Maturing an Antibody Against a Clp ATPase C-terminal Domain

The target was the C-terminal domain of a Clp ATPase, or a protein containing one, from an unclassified source. The binder was an antibody Fv, made of a heavy and a light variable chain. Residues are numbered sequentially along each chain as shown. The verdicts on binding rest on how convincing each interface looked in predicted structures, so structures and outcomes alike were computed, and nothing was measured.

Target sequence: MTLKLERIRQRFLHNHRAGLTFSPAVVEAIAARSTDSDSGARSIDHILAGTLMPELAAYVLDRMAANDPVEHLDVDLGTGGNFIYRSPSADESALAV

Starting binder: VH: EVQLVESGGGLVQPGGSLRLSCAASGFTFSDHAMHWVRQAPGKGLEWVASISVSNGFTSYADSVKGRFTISADTSKNTAYLQMNSLRAEDTAVYYCAREHEGRFNIDSDIKLDYWGQGTLVTVSS VL: DIQMTQSPSSLSASVGDRVTITCRASQSVGNNVAWYQQKPGKAPKLLIYSASKLQSGVPSRFSGSRSGTDFTLTISSLQPEDFATYYCQQLYRNPLTFGQGTKVEIK

The two are predicted to dock like this:
Amino acid sequence: MTLKLERIRQRFLHNHRAGLTFSPAVVEAIAARSTDSDSGARSIDHILAGTLMPELAAYVLDRMAANDPVEHLDVDLGTGGNFIYRSPSADESALAV
Amino acid sequence: EVQLVESGGGLVQPGGSLRLSCAASGFTFSDHAMHWVRQAPGKGLEWVASISVSNGFTSYADSVKGRFTISADTSKNTAYLQMNSLRAEDTAVYYCAREHEGRFNIDSDIKLDYWGQGTLVTVSS
Amino acid sequence: DIQMTQSPSSLSASVGDRVTITCRASQSVGNNVAWYQQKPGKAPKLLIYSASKLQSGVPSRFSGSRSGTDFTLTISSLQPEDFATYYCQQLYRNPLTFGQGTKVEIK
Repeated sequence: MTLKLERIRQRFLHNHRAGLTFSPAVVEAIAARSTDSDSGARSIDHILAGTLMPELAAYVLDRMAANDPVEHLDVDLGTGGNFIYRSPSADESALAV
Repeated sequence: EVQLVESGGGLVQPGGSLRLSCAASGFTFSDHAMHWVRQAPGKGLEWVASISVSNGFTSYADSVKGRFTISADTSKNTAYLQMNSLRAEDTAVYYCAREHEGRFNIDSDIKLDYWGQGTLVTVSS
Repeated sequence: DIQMTQSPSSLSASVGDRVTITCRASQSVGNNVAWYQQKPGKAPKLLIYSASKLQSGVPSRFSGSRSGTDFTLTISSLQPEDFATYYCQQLYRNPLTFGQGTKVEIK
């Protein structure tokens, strides 16, 4: 579990020269899912490759288009379970709706 | 137009089971999270469970953990609440609600913007 | 768990009155508060989200504000269709929690 997120963090640093942090909620949700069964572990790989990584890439591209490149990105889990992406300057309405 | 239609409520004895359905239409189901919220007769609102349709992550109120299971079927645009080991205190109108999430979901944009009409579950001997 | 303490539990008002309902969160929730209107036999209807943002289709006489952990719903000029029960909700951390509700009745 931690290895998969660490690999994503390292890839993000390499590809975008930016830090990446996962909240305890994200780590716990992935850990709980991966202990269910073999199908749970396969499901986690699908979530990471099919949802998390494309959304990270889209966020970086959106910030580059706004001429406000990402230096660090915090990934959290919303109350419905979707990923939330925040940067240190996220208090300003820099994100598209 | 966005619509959420609950079904599957009814009268059941304690210890029994029911499965509630929430049929969704008018939006891209897989982009949202779905919630079940219940209201006991004459009482306030109580959150029960949630699911992210895109990634399947779930969360439950302590009062239902281990007894209720929320799920979603994207081929049918439907969320479900499987309720097992029902108790008298589970008697309520059960609503499904959509969590609206914008692109890159900012904390200030989380809301339950559309609700179904509710389905009544009565647990009584 | 984050408790939402709503006050008053009920109030009586006349058409045209300014009505104020408050909620206090037991800990910081940022702006992650919504307000709902519920009429008897109906589902809740979203009025305000993110503490102060008006939901599409909701009349402008409804407004929301935040001061720290205190949240306020205001109806600037009460209309006959506004007699209902109102709930606040925090959406910051699971379990999601609601205030106990405020019933607004005709005087």

The antibody sat on a surface built from target helices, including A29, R33, I47, T51, E55 and Y59, and from a strand and loop region running from L77 to R86. In the starting model, heavy F57 lay among target A29, I47, L77, G81 and F83. Heavy S50 and S52 and light N94 made hydrogen bonds around target T79 to N82, while heavy F104 met the helix at A58, Y59 and D62. Heavy D107 formed a salt bridge with target R86.

The first mutant carried heavy S54V/E99L. The binder bearing S54V/E99L was predicted to stick to the target better than the starting design, and it became the best design so far. Heavy E99 had hydrogen-bonded to the backbone of target G80; L99 gave that up and only grazed T79 and G80. V54 made light contact with target T51, E55 and N82. Elsewhere, heavy R103 gained contacts with N82 and Y85, though D107 lost its salt bridge with R86. Removing a negative charge beside an uncharged loop may have helped, but the two mutations were not separated.

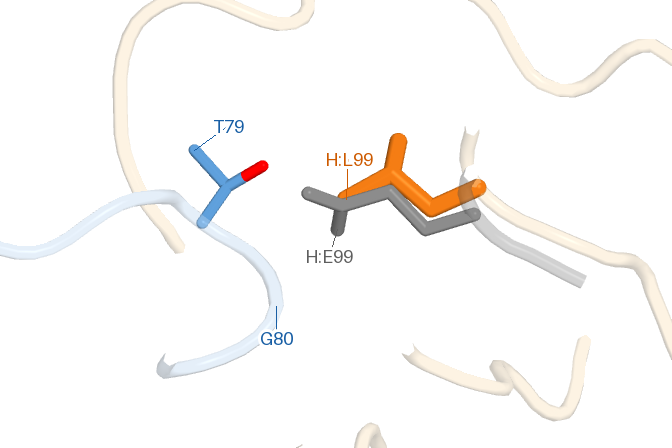
Heavy E99L beside target T79 and G80, with the old side chain in gray, the new one in orange and the target's residues in blue. In every panel, a dashed line is a polar contact in that particular model; the discussion ignores those that don't recur across predictions.

Next came heavy I106P and I110V with light R93K. With I106P/I110V/R93K, modelled binding improved, and all three mutations were carried forward. Heavy I106 had made no lasting contact, whereas P106 rested against target I84 and R86. The other two changes were conservative, and both residues still only brushed target T79. Heavy N55 also gained contacts with T51 and F83. Proline's nonpolar contact with I84 is a plausible contributor, though not an isolated one.

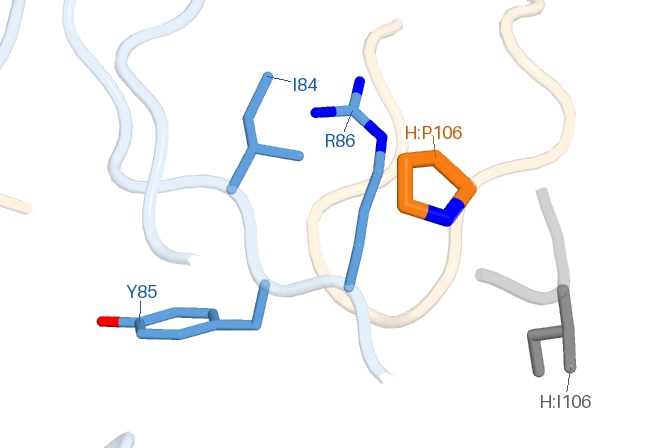
Heavy I106P near target I84, Y85 and R86, with the old binder laid onto the new pose.

The third mutant combined heavy S50K and L99F with light Y92Q. It seems that this variant was predicted to bind the target far less strongly than the best design so far, which stayed in place. Heavy K50 and F99 both pressed on target G80, and F99 also on T79, so contact there grew. Yet heavy S52 lost its backbone pairing with G80. One inference is that larger side chains, one of them charged, were poorly suited to this small, neutral loop.

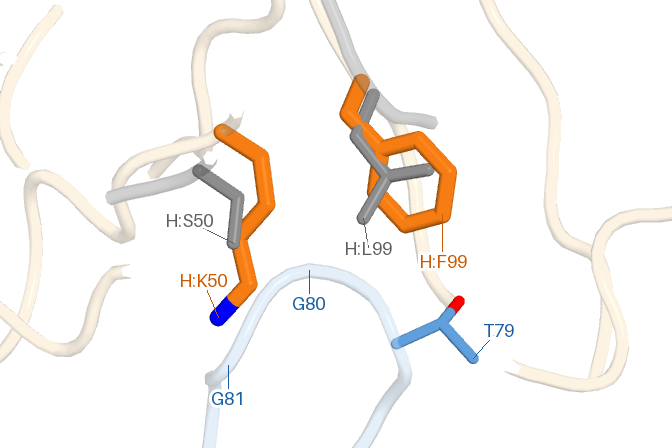
Heavy S50K and L99F around target T79, G80 and G81.

Heavy V54T/G102F followed. V54T/G102F seemed to diminish computed affinity, so neither mutation was kept. The backbone of heavy V54 had hydrogen-bonded to target T51; with T54 that bond gave way to one with N82. F102 found no stable contact despite its size. Nearby, heavy S52 no longer packed against N82, N55 left F83, and N105 lost its hydrogen bond to Y59. The new polar bond perhaps did not repay those losses.

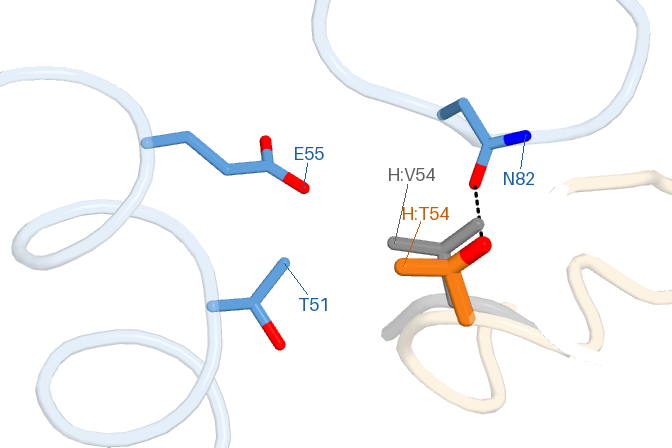
Heavy V54T with target T51, E55 and N82.

Then heavy V54L, N105A and P106I were tried together. For the V54L/N105A/P106I variant, the predicted binding affinity declined, and the best design so far was unchanged. L54 packed on target T51 in place of the backbone hydrogen bond. Heavy N105 had hydrogen-bonded to Y59 and to the backbone of S87; A105 kept only its backbone pairing with Y85. I106 lost proline's contacts with I84 and R86. The blame cannot be divided among the three.

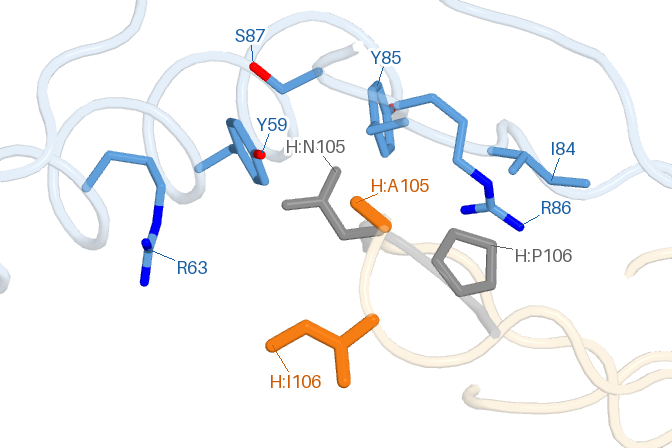
Heavy N105A and P106I near target Y59, R63, I84, Y85, R86 and S87.

The next mutant paired heavy F57Y with P106I. Applied to this binder, F57Y/P106I was predicted to be strongly detrimental to binding the target, and it was dropped. Heavy F57 had been surrounded by target A29, R33, I44, I47, L77, G81 and F83, the most extensive set of contacts in the interface. The mutant gave no pose reliable enough to read contacts from. Tyrosine adds a polar hydroxyl to a ring held mostly by nonpolar residues, which may be part of the reason.

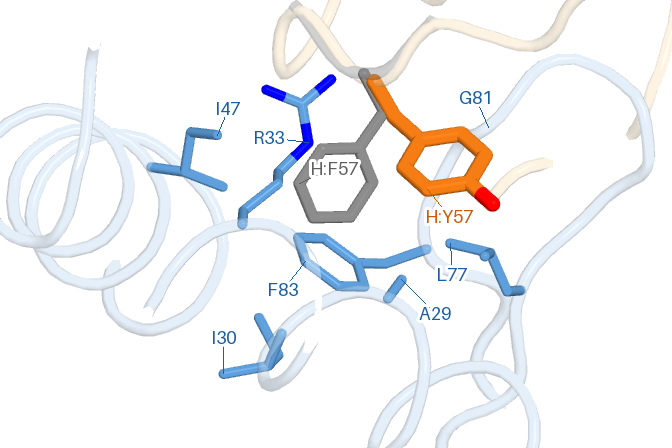
Heavy F57Y among target A29, I30, R33, I47, L77, G81 and F83, with the mutant laid onto the earlier design's pose.

Heavy V54L returned, now with N105G. The binder bearing V54L/N105G was predicted to stick to the target about as well as the best design so far, which was retained. L54 again packed on target T51, and G105 again kept only the backbone pairing with Y85. Heavy P106 also lost I84 and R86, while the backbone of G102 and the side chain of R103 gained hydrogen bonds to R86 and to the backbone of F83. Losing the N105 side chain was therefore tolerable in this setting. The contacts do not explain why this pair fared better than the earlier trio.

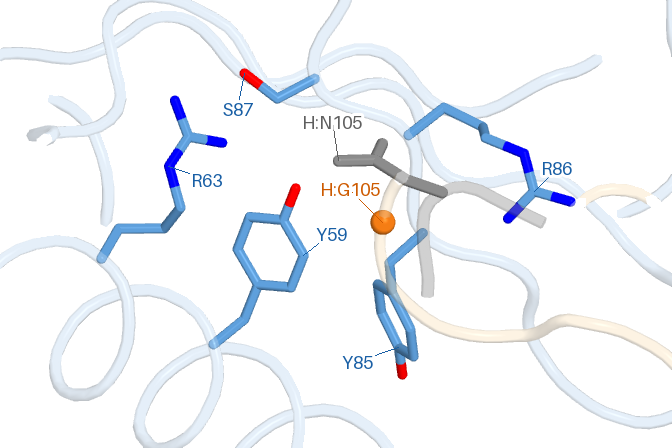
Heavy N105G near target Y59, R63, Y85, R86 and S87.

Heavy S50L/N105W came next. With S50L/N105W, modelled binding weakened greatly, and the mutant was set aside. L50 packed on target G80, but heavy S52 lost its backbone pairing with G80 and its contact with N82. W105 left Y59 and Y85 for a new hydrogen bond and packing at D91. Large side chains at both positions seem to have traded established contacts for fewer useful ones.

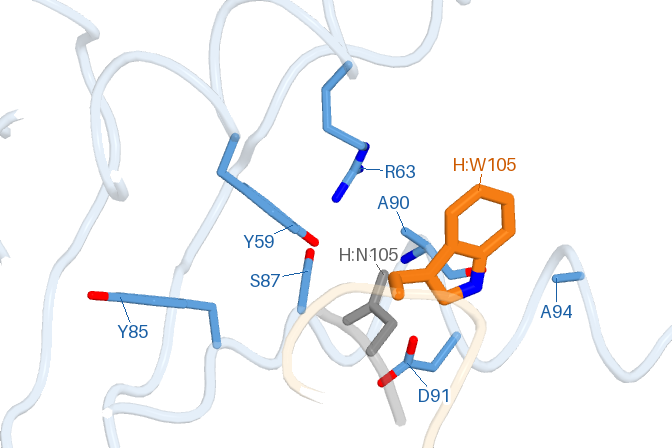
Heavy N105W with target Y59, R63, Y85, S87, A90, D91 and A94.

Heavy F57Y was tested again, this time with R103T. It seems that the F57Y/R103T variant was predicted to bind the target far less strongly than the best design so far, which remained the parent. Heavy R103 had formed a salt bridge with target E55, packed on N82 and paired through its backbone with Y85. Threonine has no charge with which to replace that salt bridge. The pose was again too uncertain to show what became of either residue.

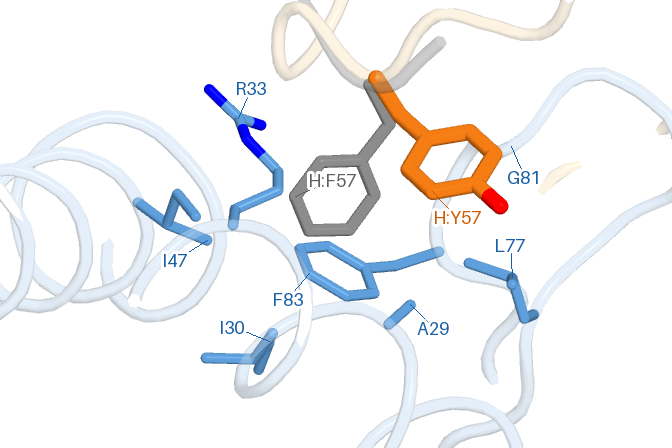
Heavy F57Y with target A29, I30, R33, I47, L77, G81 and F83.

The following mutant held heavy H32Y/F104H. H32Y/F104H seemed to diminish computed affinity, and neither mutation was carried on. Heavy F104 had packed on target E55, Y59 and Y85, but H104 made only slight contact with the two tyrosines. Y32 lost the faint touch H32 had made at N82. The smaller, more polar histidine ring probably suited this aromatic patch less well than phenylalanine.

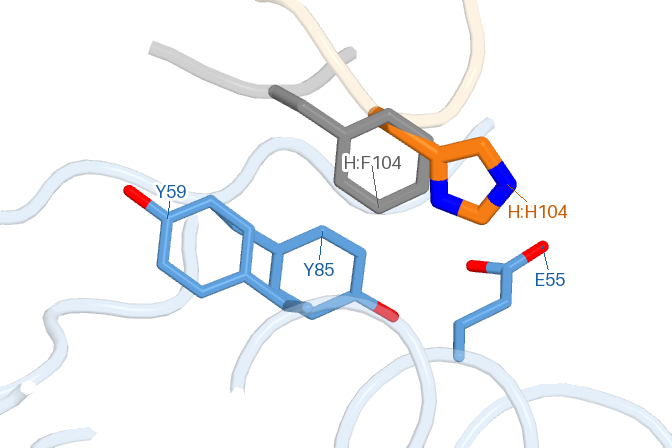
Heavy F104H with target E55, Y59 and Y85.

Heavy N55D was then joined to N105I. For the N55D/N105I variant, the predicted binding affinity declined sharply, so the parent stood. Heavy N55 had packed on target T51 and F83 and hydrogen-bonded to the backbone of G81. No trustworthy pose emerged for the mutant. Aspartate put a negative charge where all of those partners were neutral, a possible cause, though N105I changed at the same time.

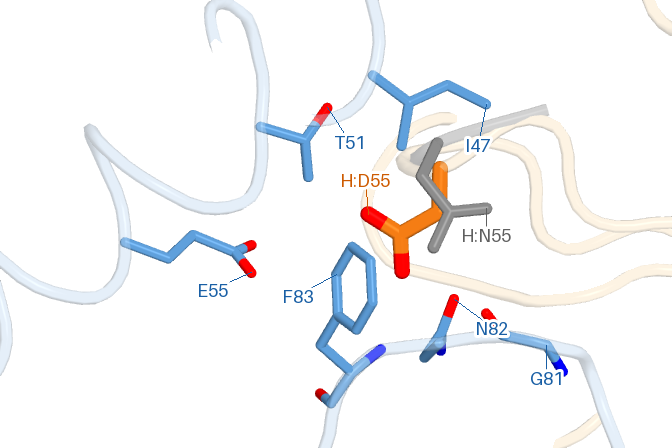
Heavy N55D near target I47, T51, E55, G81, N82 and F83, with the mutant laid onto the earlier design's pose.

Three heavy-chain mutations followed together: S50R, S52D and R103K. Applied to this binder, S50R/S52D/R103K was predicted to be severely detrimental to binding the target, and all three were rejected. S52 had been a steady anchor, with backbone pairing to target G80, a hydrogen bond to N82 and packing on G81 and N82. Lysine at 103 kept the positive charge facing E55, but R50 and D52 brought charges to a neutral stretch. That may have hurt, though the pose was too unsure to confirm it.

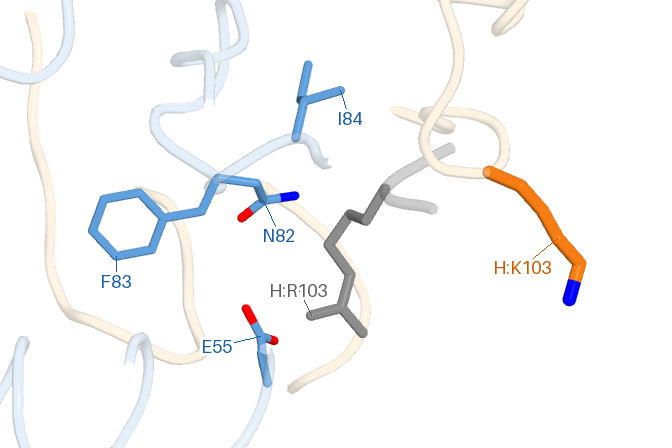
Heavy R103K with target E55, N82, F83 and I84, with the mutant laid onto the earlier design's pose.

Heavy N55T/G102N was next. The binder bearing N55T/G102N was predicted to stick to the target better than the best design so far, and it took over that role. T55 kept the hydrogen bond to the backbone of target G81 and the packing on F83, giving up only T51. N102 made no stable contact itself. Heavy S50 regained a hydrogen bond to the backbone of T79, E101 gained one to N82, and R103 reached I84. Threonine, small and still polar, appears compatible with this spot, but the pair shares the credit.

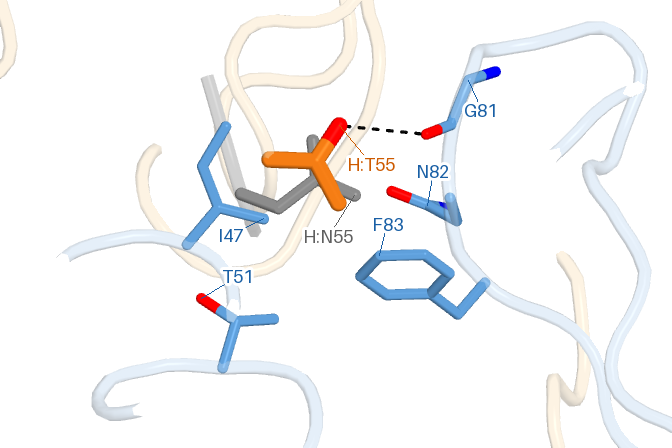
Heavy N55T with target I47, T51, G81, N82 and F83.

On this new parent, heavy V53A, V54S and T55F were combined. With V53A/V54S/T55F, modelled binding weakened, and the parent was kept. Residue 53 touched nothing before or after. S54 lost the backbone hydrogen bond to target T51. F55 packed on I47, T51 and N82, but lost the side-chain hydrogen bond to G81 and the contact with F83. Heavy F57 also lost I47, perhaps because the second large ring competed for the same nonpolar surface.

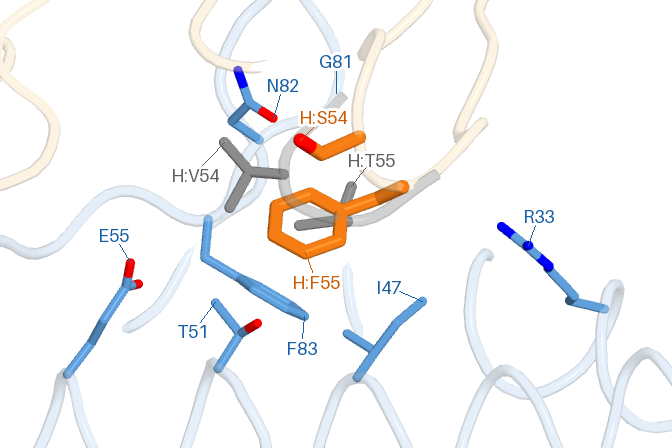
Heavy T55F and V54S with target R33, I47, T51, E55, G81, N82 and F83.

Heavy S52K/P106V came after that. It seems that the S52K/P106V variant was predicted to bind the target far less strongly than the best design so far, which was left unaltered. K52 kept a hydrogen bond to target N82 and packing on G81, but lost the backbone pairing with G80. V106 made no steady contact where P106 had met I84, Y85 and R86. Lysine's long, charged side chain may have been awkward in this neutral strip.

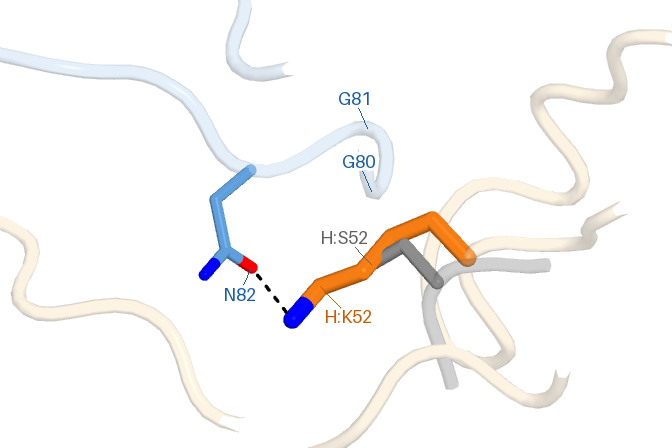
Heavy S52K with target G80, G81 and N82.

The last mutant joined heavy T55Q to light N94G. T55Q/N94G seemed to diminish computed affinity by a wide margin, so it was not adopted. Q55 packed on target N82 but lost the hydrogen bond to the backbone of G81 and the contact with F83. Light N94 had hydrogen-bonded to the backbone of T79 and packed on it; glycine, with no side chain, could do neither. Both losses are plausible causes.

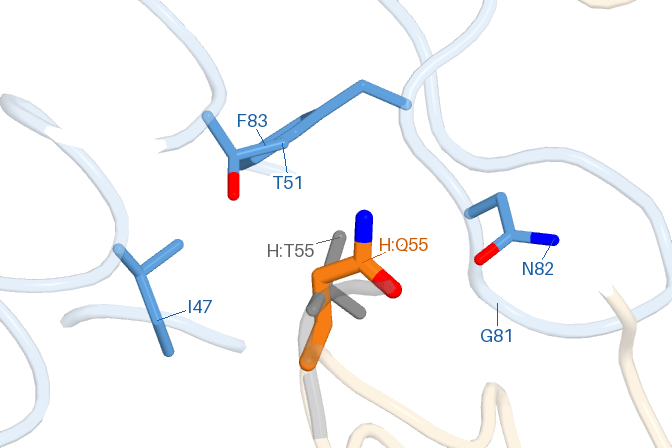
Heavy T55Q with target I47, T51, G81, N82 and F83.

The overall best was therefore the mutant that introduced N55T/G102N on top of the earlier gains. It was predicted to bind far better than the starting design, with a confidently modelled interface in which D107 again formed its salt bridge with target R86.

Final binder: VH: EVQLVESGGGLVQPGGSLRLSCAASGFTFSDHAMHWVRQAPGKGLEWVASISVVTGFTSYADSVKGRFTISADTSKNTAYLQMNSLRAEDTAVYYCARLHENRFNPDSDVKLDYWGQGTLVTVSS VL: DIQMTQSPSSLSASVGDRVTITCRASQSVGNNVAWYQQKPGKAPKLLIYSASKLQSGVPSRFSGSRSGTDFTLTISSLQPEDFATYYCQQLYKNPLTFGQGTKVEIK

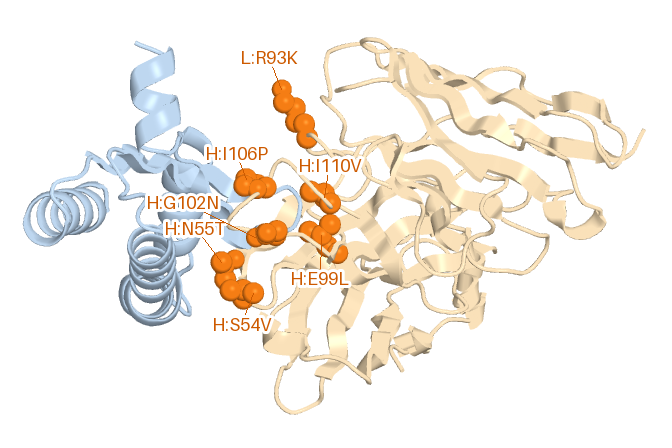
The whole final complex, with the target in pale blue, the binder in pale orange and the side chains that differ from the start as orange spheres.

What does this target want from a binder? The predictions favor a large, fully nonpolar aromatic at heavy 57, set among target A29, I47, L77 and F83; both tyrosine mutants fell far behind, though each carried a second mutation. They favor small, neutral serines at heavy 50 and 52, facing T79 to N82. Lysine, arginine and leucine at 50, and aspartate and lysine at 52, all appeared in much weaker mutants, always in company.

At heavy 55, a short polar side chain that can bond to the backbone of G81 looks best: threonine and asparagine served, while aspartate, phenylalanine and glutamine came with losses. Valine at 54 is the safe choice, although leucine was tolerated alongside N105G. Proline at heavy 106 held I84 and R86 in the final model, whereas isoleucine and valine never showed a steady contact there. Phenylalanine at 104 suits the patch around Y59 and Y85, arginine at 103 pairs with E55, and light N94 holds T79.

The things to avoid are added charge or bulk against the neutral T79 to N82 strip, and polar atoms on the ring at heavy 57. Because nearly every mutation traveled with others, these are leanings to test one at a time, not settled rules.